# Reading a nanobody interface with cell division cycle protein 23-like protein

The target is a eukaryotic cell division cycle protein 23-like protein, possibly a single domain of it: MAHLAHKAVQINKYRPETCCVIGNYYSIRGEHQKAILYFQRALKLNPKYLSAWTLMGHEFMELKNTNAAIQSYRQAVEVNRRDFRAWYGLGQAYEIIKMPFYGLHYYKIATQLRPYDSRMLLLLVKHMRNSIKSLMQ

The starting binder is a nanobody (VHH): QVQLQESGGGLVQAGGSLRLSCAASGISLINSRLAWYRQTPGKQRERIAIIYPFGLDLYVDSVKGRFTISRDDAKNTMYLQMNSLIPEDTAVYYCNLRNLLPPPSEEFWGRGTQVTVSS

Backbone model:
Amino acid sequence: MAHLAHKAVQINKYRPETCCVIGNYYSIRGEHQKAILYFQRALKLNPKYLSAWTLMGHEFMELKNTNAAIQSYRQAVEVNRRDFRAWYGLGQAYEIIKMPFYGLHYYKIATQLRPYDSRMLLLLVKHMRNSIKSLMQ
Amino acid sequence: QVQLQESGGGLVQAGGSLRLSCAASGISLINSRLAWYRQTPGKQRERIAIIYPFGLDLYVDSVKGRFTISRDDAKNTMYLQMNSLIPEDTAVYYCNLRNLLPPPSEEFWGRGTQVTVSS
């Protein structure tokens, strides 16, 4: 990544792809603020660059900035409503902020996009049980 | 109590392959971000592969294209498939789990498994 990231910058630092390559380099190193900086640059160049919003959401989750993660995932699904990873991220983020019925809604959408993924179904059932427990309190 | 147990390490000749496994008990992997780290003597432990729930996987350049992280949530196990091994891959490999749901930020480590690649 370091060598490839440097070559990508030398070739074309004004492409969204290049910015995401650099962002991913910092992400795997655990340098989340730097990763976000480069994903933001990718989005300035192309606000509809599909994966950059979802990638930023993941970085904000690592920083425990759940509100910023929600905003990033919401932009991701606005750009591509079939981005099941962003819908799943919204589900997780709303669970963290203690709003499980919003989380359930988003997990249902992610499951509808991947209906044959047994892991999604198991997650949905587990979340429904947790939401029922929360309601009964 | 949460336990992570690596297996599959050993001695292999350059150009060969190994598959590392990390079996988890006491916690479900399905909601966890998982990673593999490696450490050579005298160096800091480095994260070489990461996988999020339901998808996104990232790799450092030195292993990209040769290593593949994967998960089998039904077996509660994650894997690292290591192909085209070179002597520079010799290290202790650690599996790592970070729970993404409340209570947040619990992180767990395996004991490590030695991988040795002979020239």

The site is mostly helical. The binder's CDR2 loop lies against target Asn24, Ile28, His58 and Tyr88, while CDR3 reaches target Gln92, Glu95 and Ile96. Binder Arg33 and Arg98 both pair with target Glu62.

Every structure and outcome here is computed, and none is measured. Numbering is sequential along each chain, with no antibody scheme, and residues belong to the binder unless marked as the target's. Each design is built on and compared with the best so far, called the template.

## Design 1: p.Leu58Pro and p.Ser105Arg

Is p.Leu58Pro with p.Ser105Arg a downgrade from the template?

Result: Yes, a predicted downgrade. In the template, CDR2's Leu58 rests against target Asn24, and CDR3's Ser105 grazes target Lys64. The variant cannot be placed reliably, and neither replacement can be blamed alone.

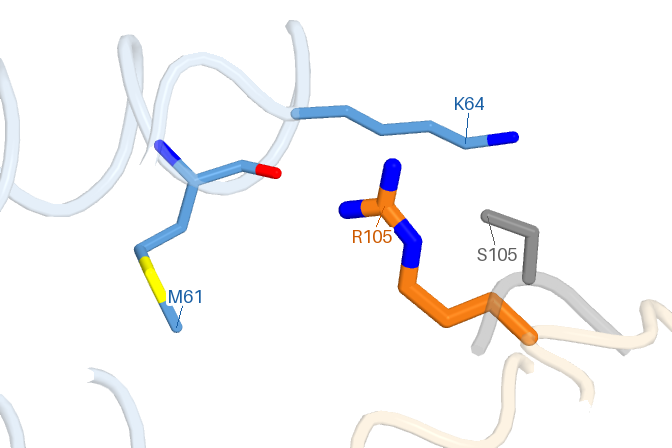
p.Ser105Arg overlaid on the template's pose near target Met61 and Lys64, with the old side chain gray, the new one orange and target residues blue. Throughout, dashed lines are the polar contacts of just the one model drawn; the discussion ignores those that don't recur across predictions.

## Design 2: p.Ser105Asn

Which is predicted to bind more tightly, p.Ser105Asn or the template?

Result: The template. Serine only brushes target Lys64, and the asparagine variant has no dependable pose, so the contacts leave this loss unexplained.

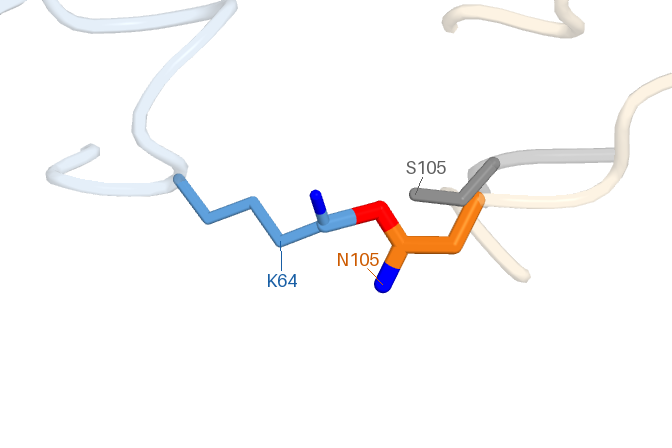
p.Ser105Asn beside target Lys64.

## Design 3: p.Leu58Val

Should p.Leu58Val count as a gain-of-binding replacement?

Result: No, it is predicted to lose binding. Valine is shorter than leucine and branches nearer the backbone, so it may not reach target Asn24. The variant's pose is too uncertain to confirm this.

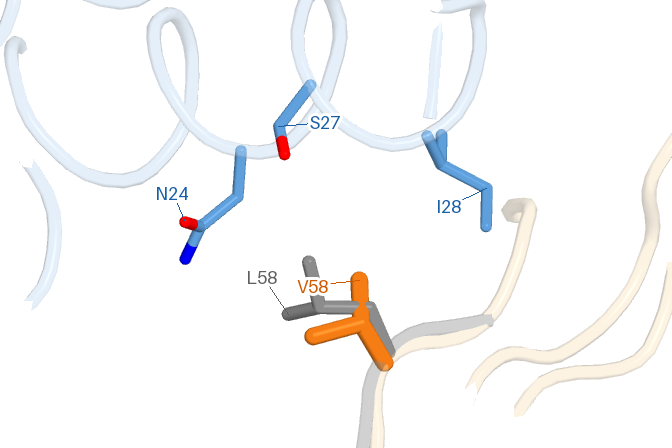
p.Leu58Val overlaid on the template's pose near target Asn24, Ser27 and Ile28.

## Design 4: p.Phe54Asp

True or false: p.Phe54Asp changes binding very little?

Result: False; predicted binding improves greatly. In CDR2, Phe54 lies against target Tyr88, Arg119, Met120 and Leu123, with a backbone hydrogen bond to target Arg85. Aspartate still touches target Tyr88, but forms a salt bridge with target Arg85 and a hydrogen bond to target His58. These polar partners apparently reward a small anion more than a hydrophobic ring.

Among other shifts, Ile30 moves from target Arg119 to target Lys126, and Pro53 reaches target Gln92. This design becomes the template.

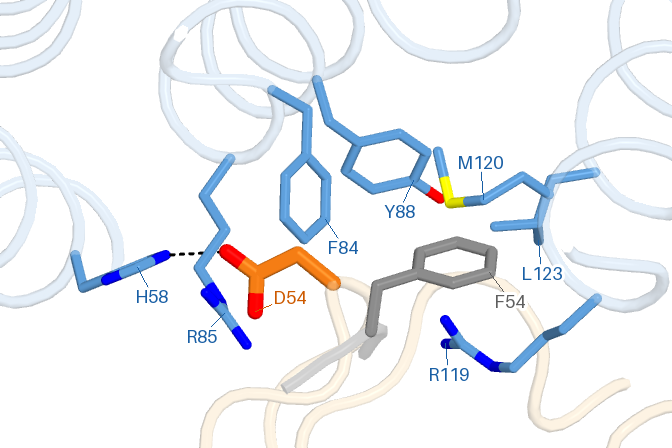
p.Phe54Asp among target His58, Phe84, Arg85, Tyr88, Arg119, Met120 and Leu123.

## Design 5: p.Leu101Tyr

Should we consider p.Leu101Tyr a downgrade?

Result: No, essentially a lateral move in the prediction. Leu101 in CDR3 touches target Gln92, Glu95 and Ile96, and tyrosine keeps the latter two contacts. This patch seems to accept either bulky side chain. The template retains leucine.

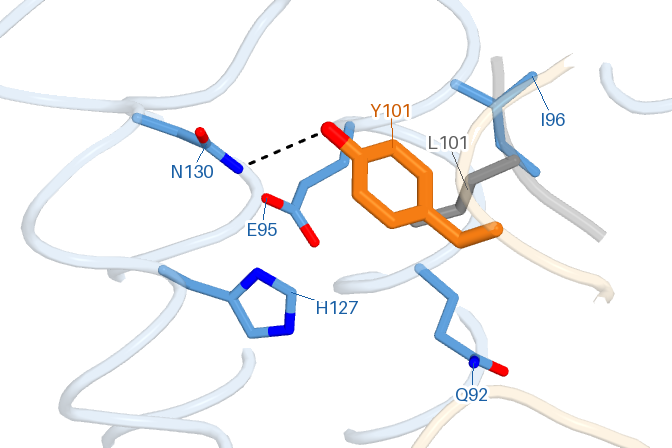
p.Leu101Tyr with target Gln92, Glu95, Ile96, His127 and Asn130.

## Design 6: p.Arg98Ile and p.Leu101Asn

Compare p.Arg98Ile plus p.Leu101Asn with the template: which is expected to bind more tightly?

Result: The template, by a wide margin. Arg98 in CDR3 holds target Glu62 through a salt bridge and a hydrogen bond to its backbone, whereas isoleucine hardly reaches it. Asn101 only skims the patch that leucine covers. Either loss could matter, and removing a positive charge near target Lys64 evidently does not compensate.

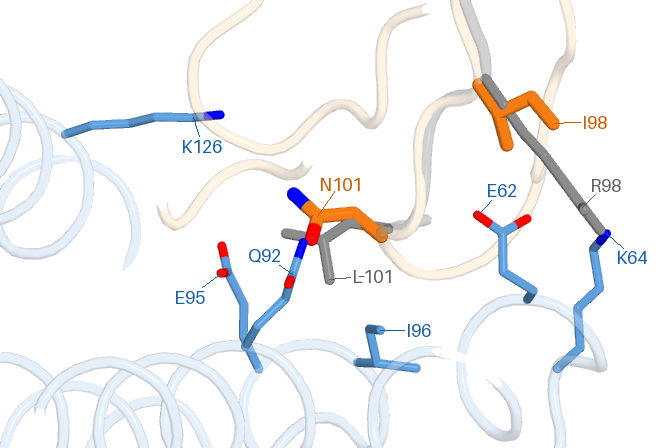
p.Arg98Ile and p.Leu101Asn with target Glu62, Lys64, Gln92, Glu95, Ile96 and Lys126.

## Design 7: p.Leu100Met and p.Pro104Ser

Does p.Leu100Met with p.Pro104Ser make a gain-of-binding variant?

Result: Yes, it gains predicted binding. In CDR3, Leu100 grazes target Gln92 and Ile96, while methionine settles against target Met61. Position 104 has no consistent contact before or after. The new hydrophobic contact may help, as may a loop freed of a proline, but their effects cannot be separated. Both replacements enter the template.

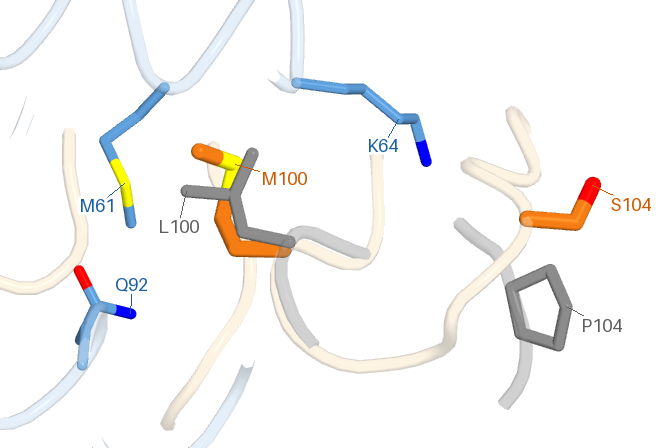
p.Leu100Met and p.Pro104Ser with target Met61, Lys64 and Gln92.

## Design 8: p.Ile30Leu and p.Ser105Asn

True or false: p.Ile30Leu with p.Ser105Asn leaves predicted binding much as it is?

Result: True. Ile30 in CDR1 touches target Leu122, Leu123 and Lys126, and the similarly hydrophobic leucine keeps the latter two. Asn105, like serine, brushes target Lys64. Its cost in design 2 is not evident here, perhaps because the template or accompanying replacement differs. Neither replacement is kept.

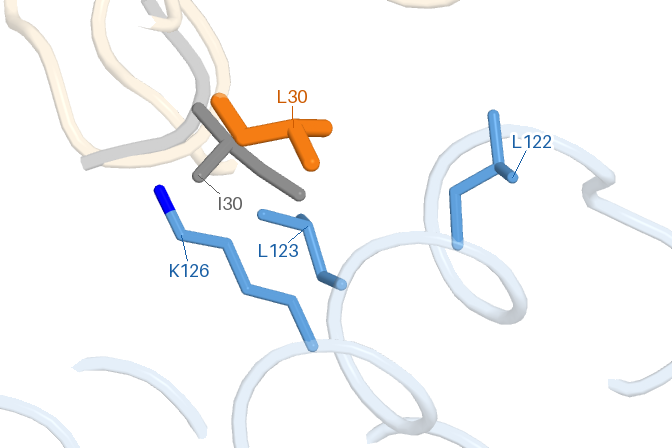
p.Ile30Leu beside target Leu122, Leu123 and Lys126.

## Design 9: p.Leu58Asp

Would you call p.Leu58Asp a downgrade?

Result: Yes, a large predicted downgrade. Leucine contacts target Asn24, while the aspartate variant finds no trustworthy pose. A short, charged side chain may pay to shed water here without finding a compensating partner.

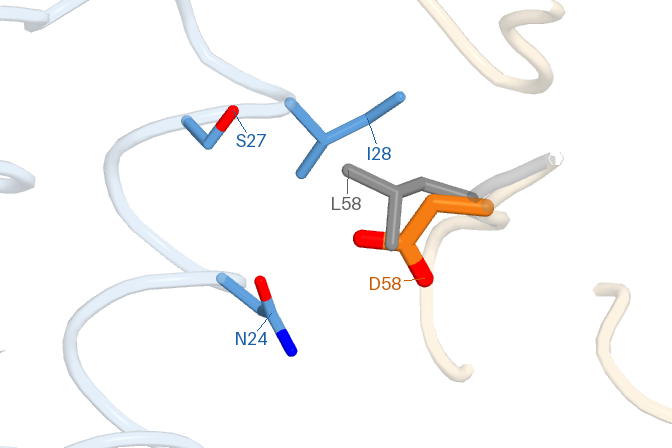
p.Leu58Asp overlaid on the template's pose near target Asn24, Ser27 and Ile28.

## Design 10: p.Pro102Ala

Between p.Pro102Ala and the template, which has the tighter modelled binding?

Result: The variant. Pro102 in CDR3 has no persistent contact in this template. With alanine, positions 102 and 99 both gain backbone hydrogen bonds to target Lys64, and Met100 also touches target Glu62. Removing proline's ring plausibly lets the main chain settle better against the target. The replacement is carried forward.

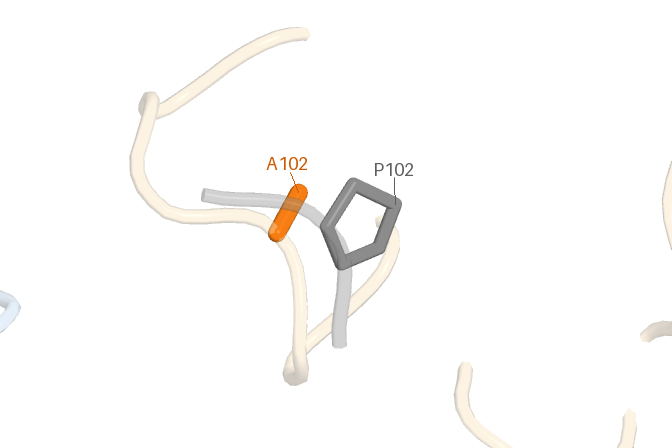
p.Pro102Ala, with no target residue close enough to be drawn.

## Design 11: p.Ser104Asp

Is p.Ser104Asp a gain-of-binding replacement?

Result: No, the predicted effect is neutral. Ser104 now has a backbone hydrogen bond to target Lys64. Aspartate merely grazes that lysine despite their opposite charges. Gains elsewhere, including a hydrogen bond from Ser28 to target Lys126, may offset the loss. Serine stays.

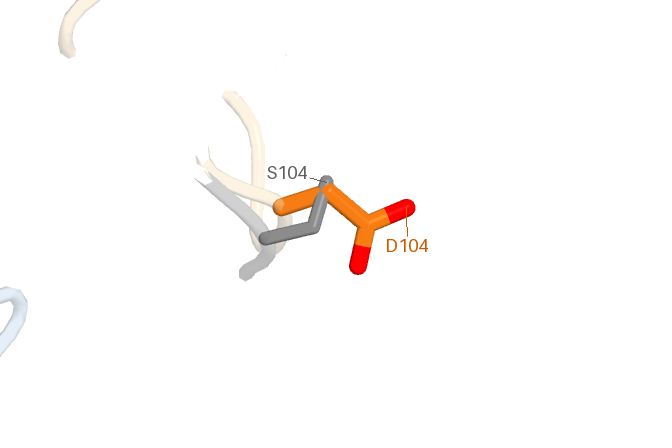
p.Ser104Asp, with no target residue close enough to be drawn.

## Design 12: p.Arg33Met

True or false: p.Arg33Met makes little difference to binding?

Result: False; predicted binding deteriorates sharply. Arg33 in CDR1 forms a salt bridge with target Glu62. Methionine is long but uncharged, and the variant cannot be positioned with confidence, suggesting that this charge pair anchors the interface.

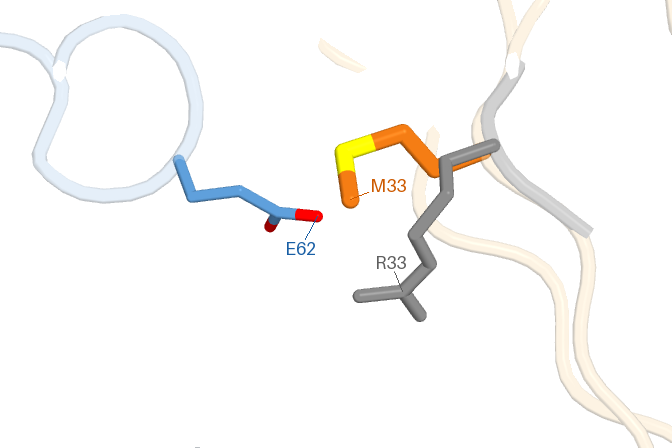
p.Arg33Met overlaid on the template's pose beside target Glu62.

## Design 13: p.Tyr52Arg and p.Asp54Ser

Is p.Tyr52Arg with p.Asp54Ser a step down from the template?

Result: Yes, a steep one in the prediction. Tyr52 in CDR2 leans on target His58 and hydrogen-bonds to target Glu62. Arginine keeps the histidine contact but turns to target Ser27 and Glu59 for a hydrogen bond and a salt bridge. Ser54 still touches target Arg85, but lacks aspartate's salt bridge and its hydrogen bond to target His58. The new bonds seem a poor trade, although neither replacement is isolated.

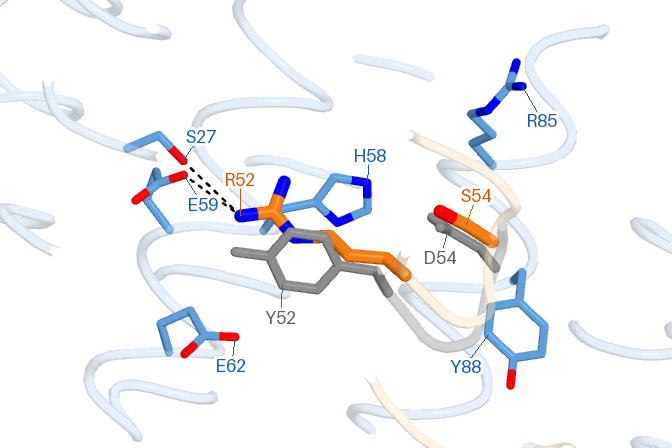
p.Tyr52Arg and p.Asp54Ser with target Ser27, His58, Glu59, Glu62, Arg85 and Tyr88.

## Design 14: p.Arg98Asp and p.Leu101Tyr

Which is predicted to hold the target more tightly, p.Arg98Asp with p.Leu101Tyr or the template?

Result: The template. Asp98 puts a negative charge beside target Glu62 in place of a salt bridge, and positions 99 and 102 lose their backbone bonds to target Lys64. Tyr101 keeps target Gln92 and Ile96 and trades target Glu95 for target Met61. Since tyrosine alone is neutral on an earlier template, aspartate is the likelier cause.

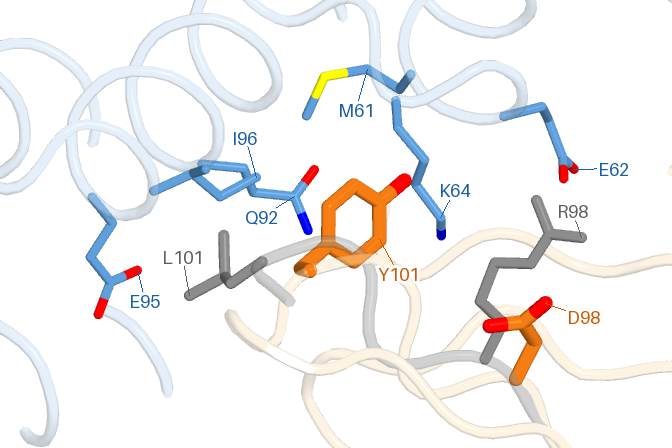
p.Arg98Asp and p.Leu101Tyr with target Met61, Glu62, Lys64, Gln92, Glu95 and Ile96.

## Design 15: p.Tyr52His

Should we expect p.Tyr52His to gain binding?

Result: No, computed binding is about the same. Histidine stays against target His58 but gives up tyrosine's contacts with target Glu62. A ring may therefore matter more here than the hydrogen bond. The template keeps tyrosine.

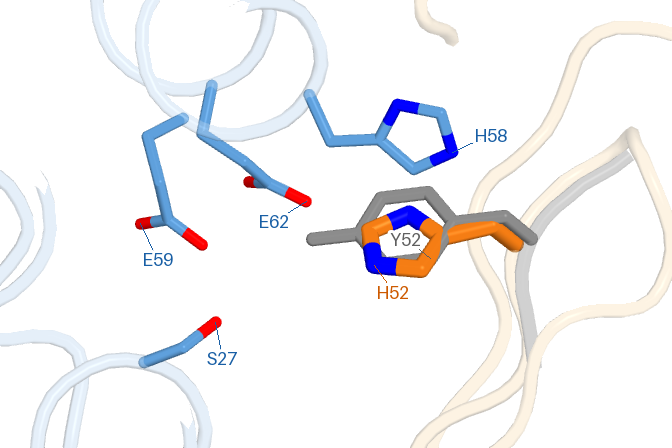
p.Tyr52His with target Ser27, His58, Glu59 and Glu62.

## Design 16: p.Asp54Phe

True or false: p.Asp54Phe hardly alters binding on the current template?

Result: False; predicted binding falls greatly. Phenylalanine touches target Arg85 and Tyr88, with a backbone hydrogen bond to the former, but the salt bridge and the bond to target His58 disappear. This reversal of design 4 suggests that aspartate's polar contacts still matter after CDR3 has changed.

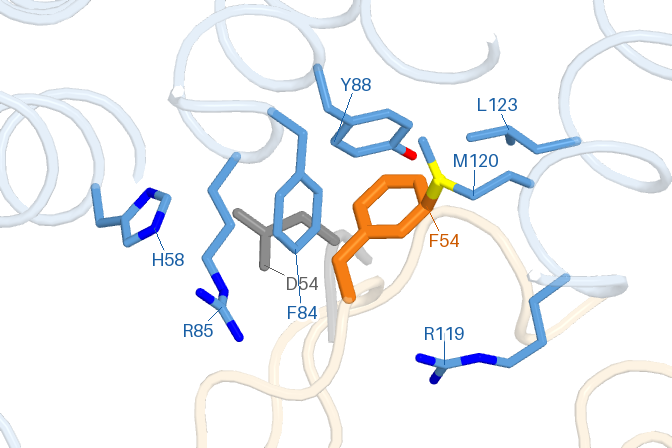
p.Asp54Phe among target His58, Phe84, Arg85, Tyr88, Arg119, Met120 and Leu123.

## Design 17: p.Ala102Thr

Does p.Ala102Thr amount to a downgrade?

Result: No, it is predicted to be a sideways move. Threonine preserves alanine's backbone hydrogen bond to target Lys64, consistent with the main chain doing the work here. Alanine stays.

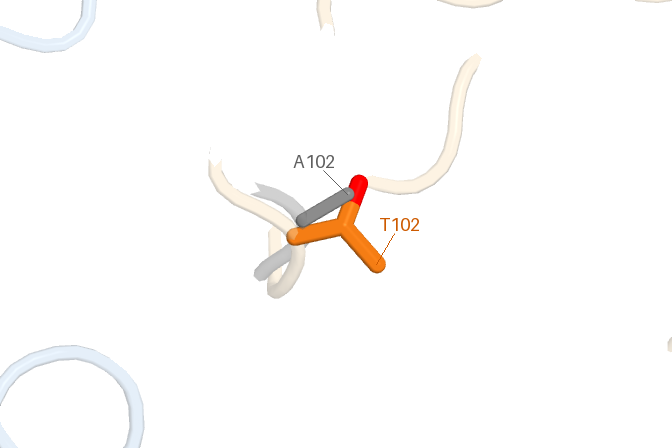
p.Ala102Thr, with no target residue close enough to be drawn.

## Design 18: p.Leu58Gln

Set p.Leu58Gln beside the template: which binds more tightly?

Result: Neither; they are predicted to be equivalent. Glutamine exchanges leucine's contact with target Asn24 for hydrogen bonds to target Asn24 and Ser27. Taken with valine and aspartate, this suggests that an uncharged side chain with enough reach suffices. Leucine is retained.

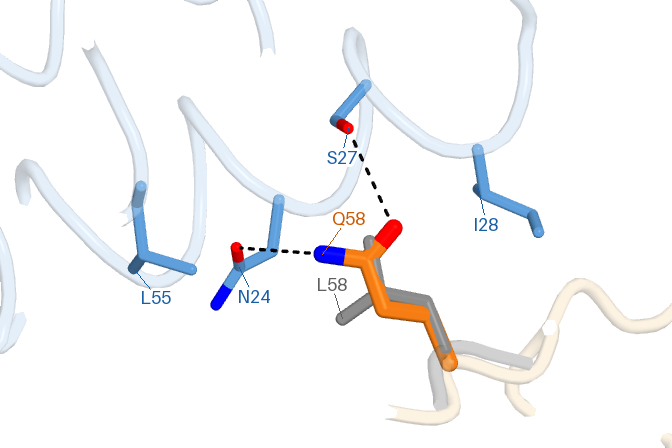
p.Leu58Gln with target Asn24, Ser27, Ile28 and Leu55.

## What does this target want from a binder?

The best overall is design 10, carrying p.Phe54Asp, p.Leu100Met, p.Pro102Ala and p.Pro104Ser. It has a confidently modelled interface and is predicted to bind far better than the starting nanobody.

Its sequence is: QVQLQESGGGLVQAGGSLRLSCAASGISLINSRLAWYRQTPGKQRERIAIIYPDGLDLYVDSVKGRFTISRDDAKNTMYLQMNSLIPEDTAVYYCNLRNMLAPSSEEFWGRGTQVTVSS

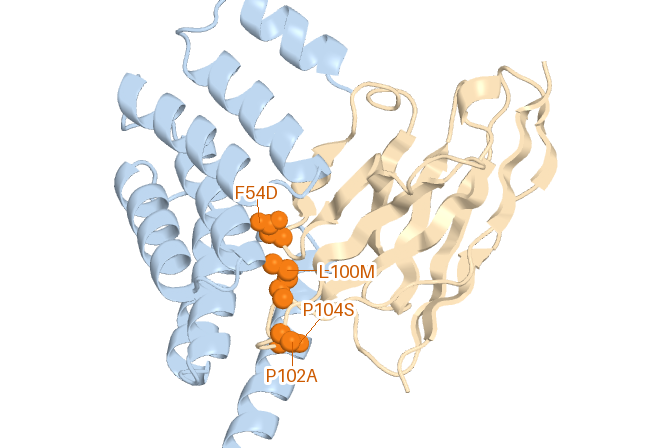
The whole final complex, with the target pale blue, the binder pale orange and the side chains that differ from the start as orange spheres.

The predictions chiefly favor matched charges: aspartate at binder position 54 facing target Arg85 and His58, and arginine at 33, and probably at 98, facing target Glu62. Around these, they favor a ring at 52, leucine or glutamine at 58, and leucine or tyrosine at 101.

In CDR3, they favor alanine or threonine at 102, with the backbone bonding to target Lys64. Met100 against target Met61 and Ser104 are supported only as a pair.

They argue against phenylalanine at 54, losing the charge at 33, short side chains such as valine or aspartate at 58, and proline at 102. Replacing Arg98 also looks risky, although that evidence comes only from paired replacements.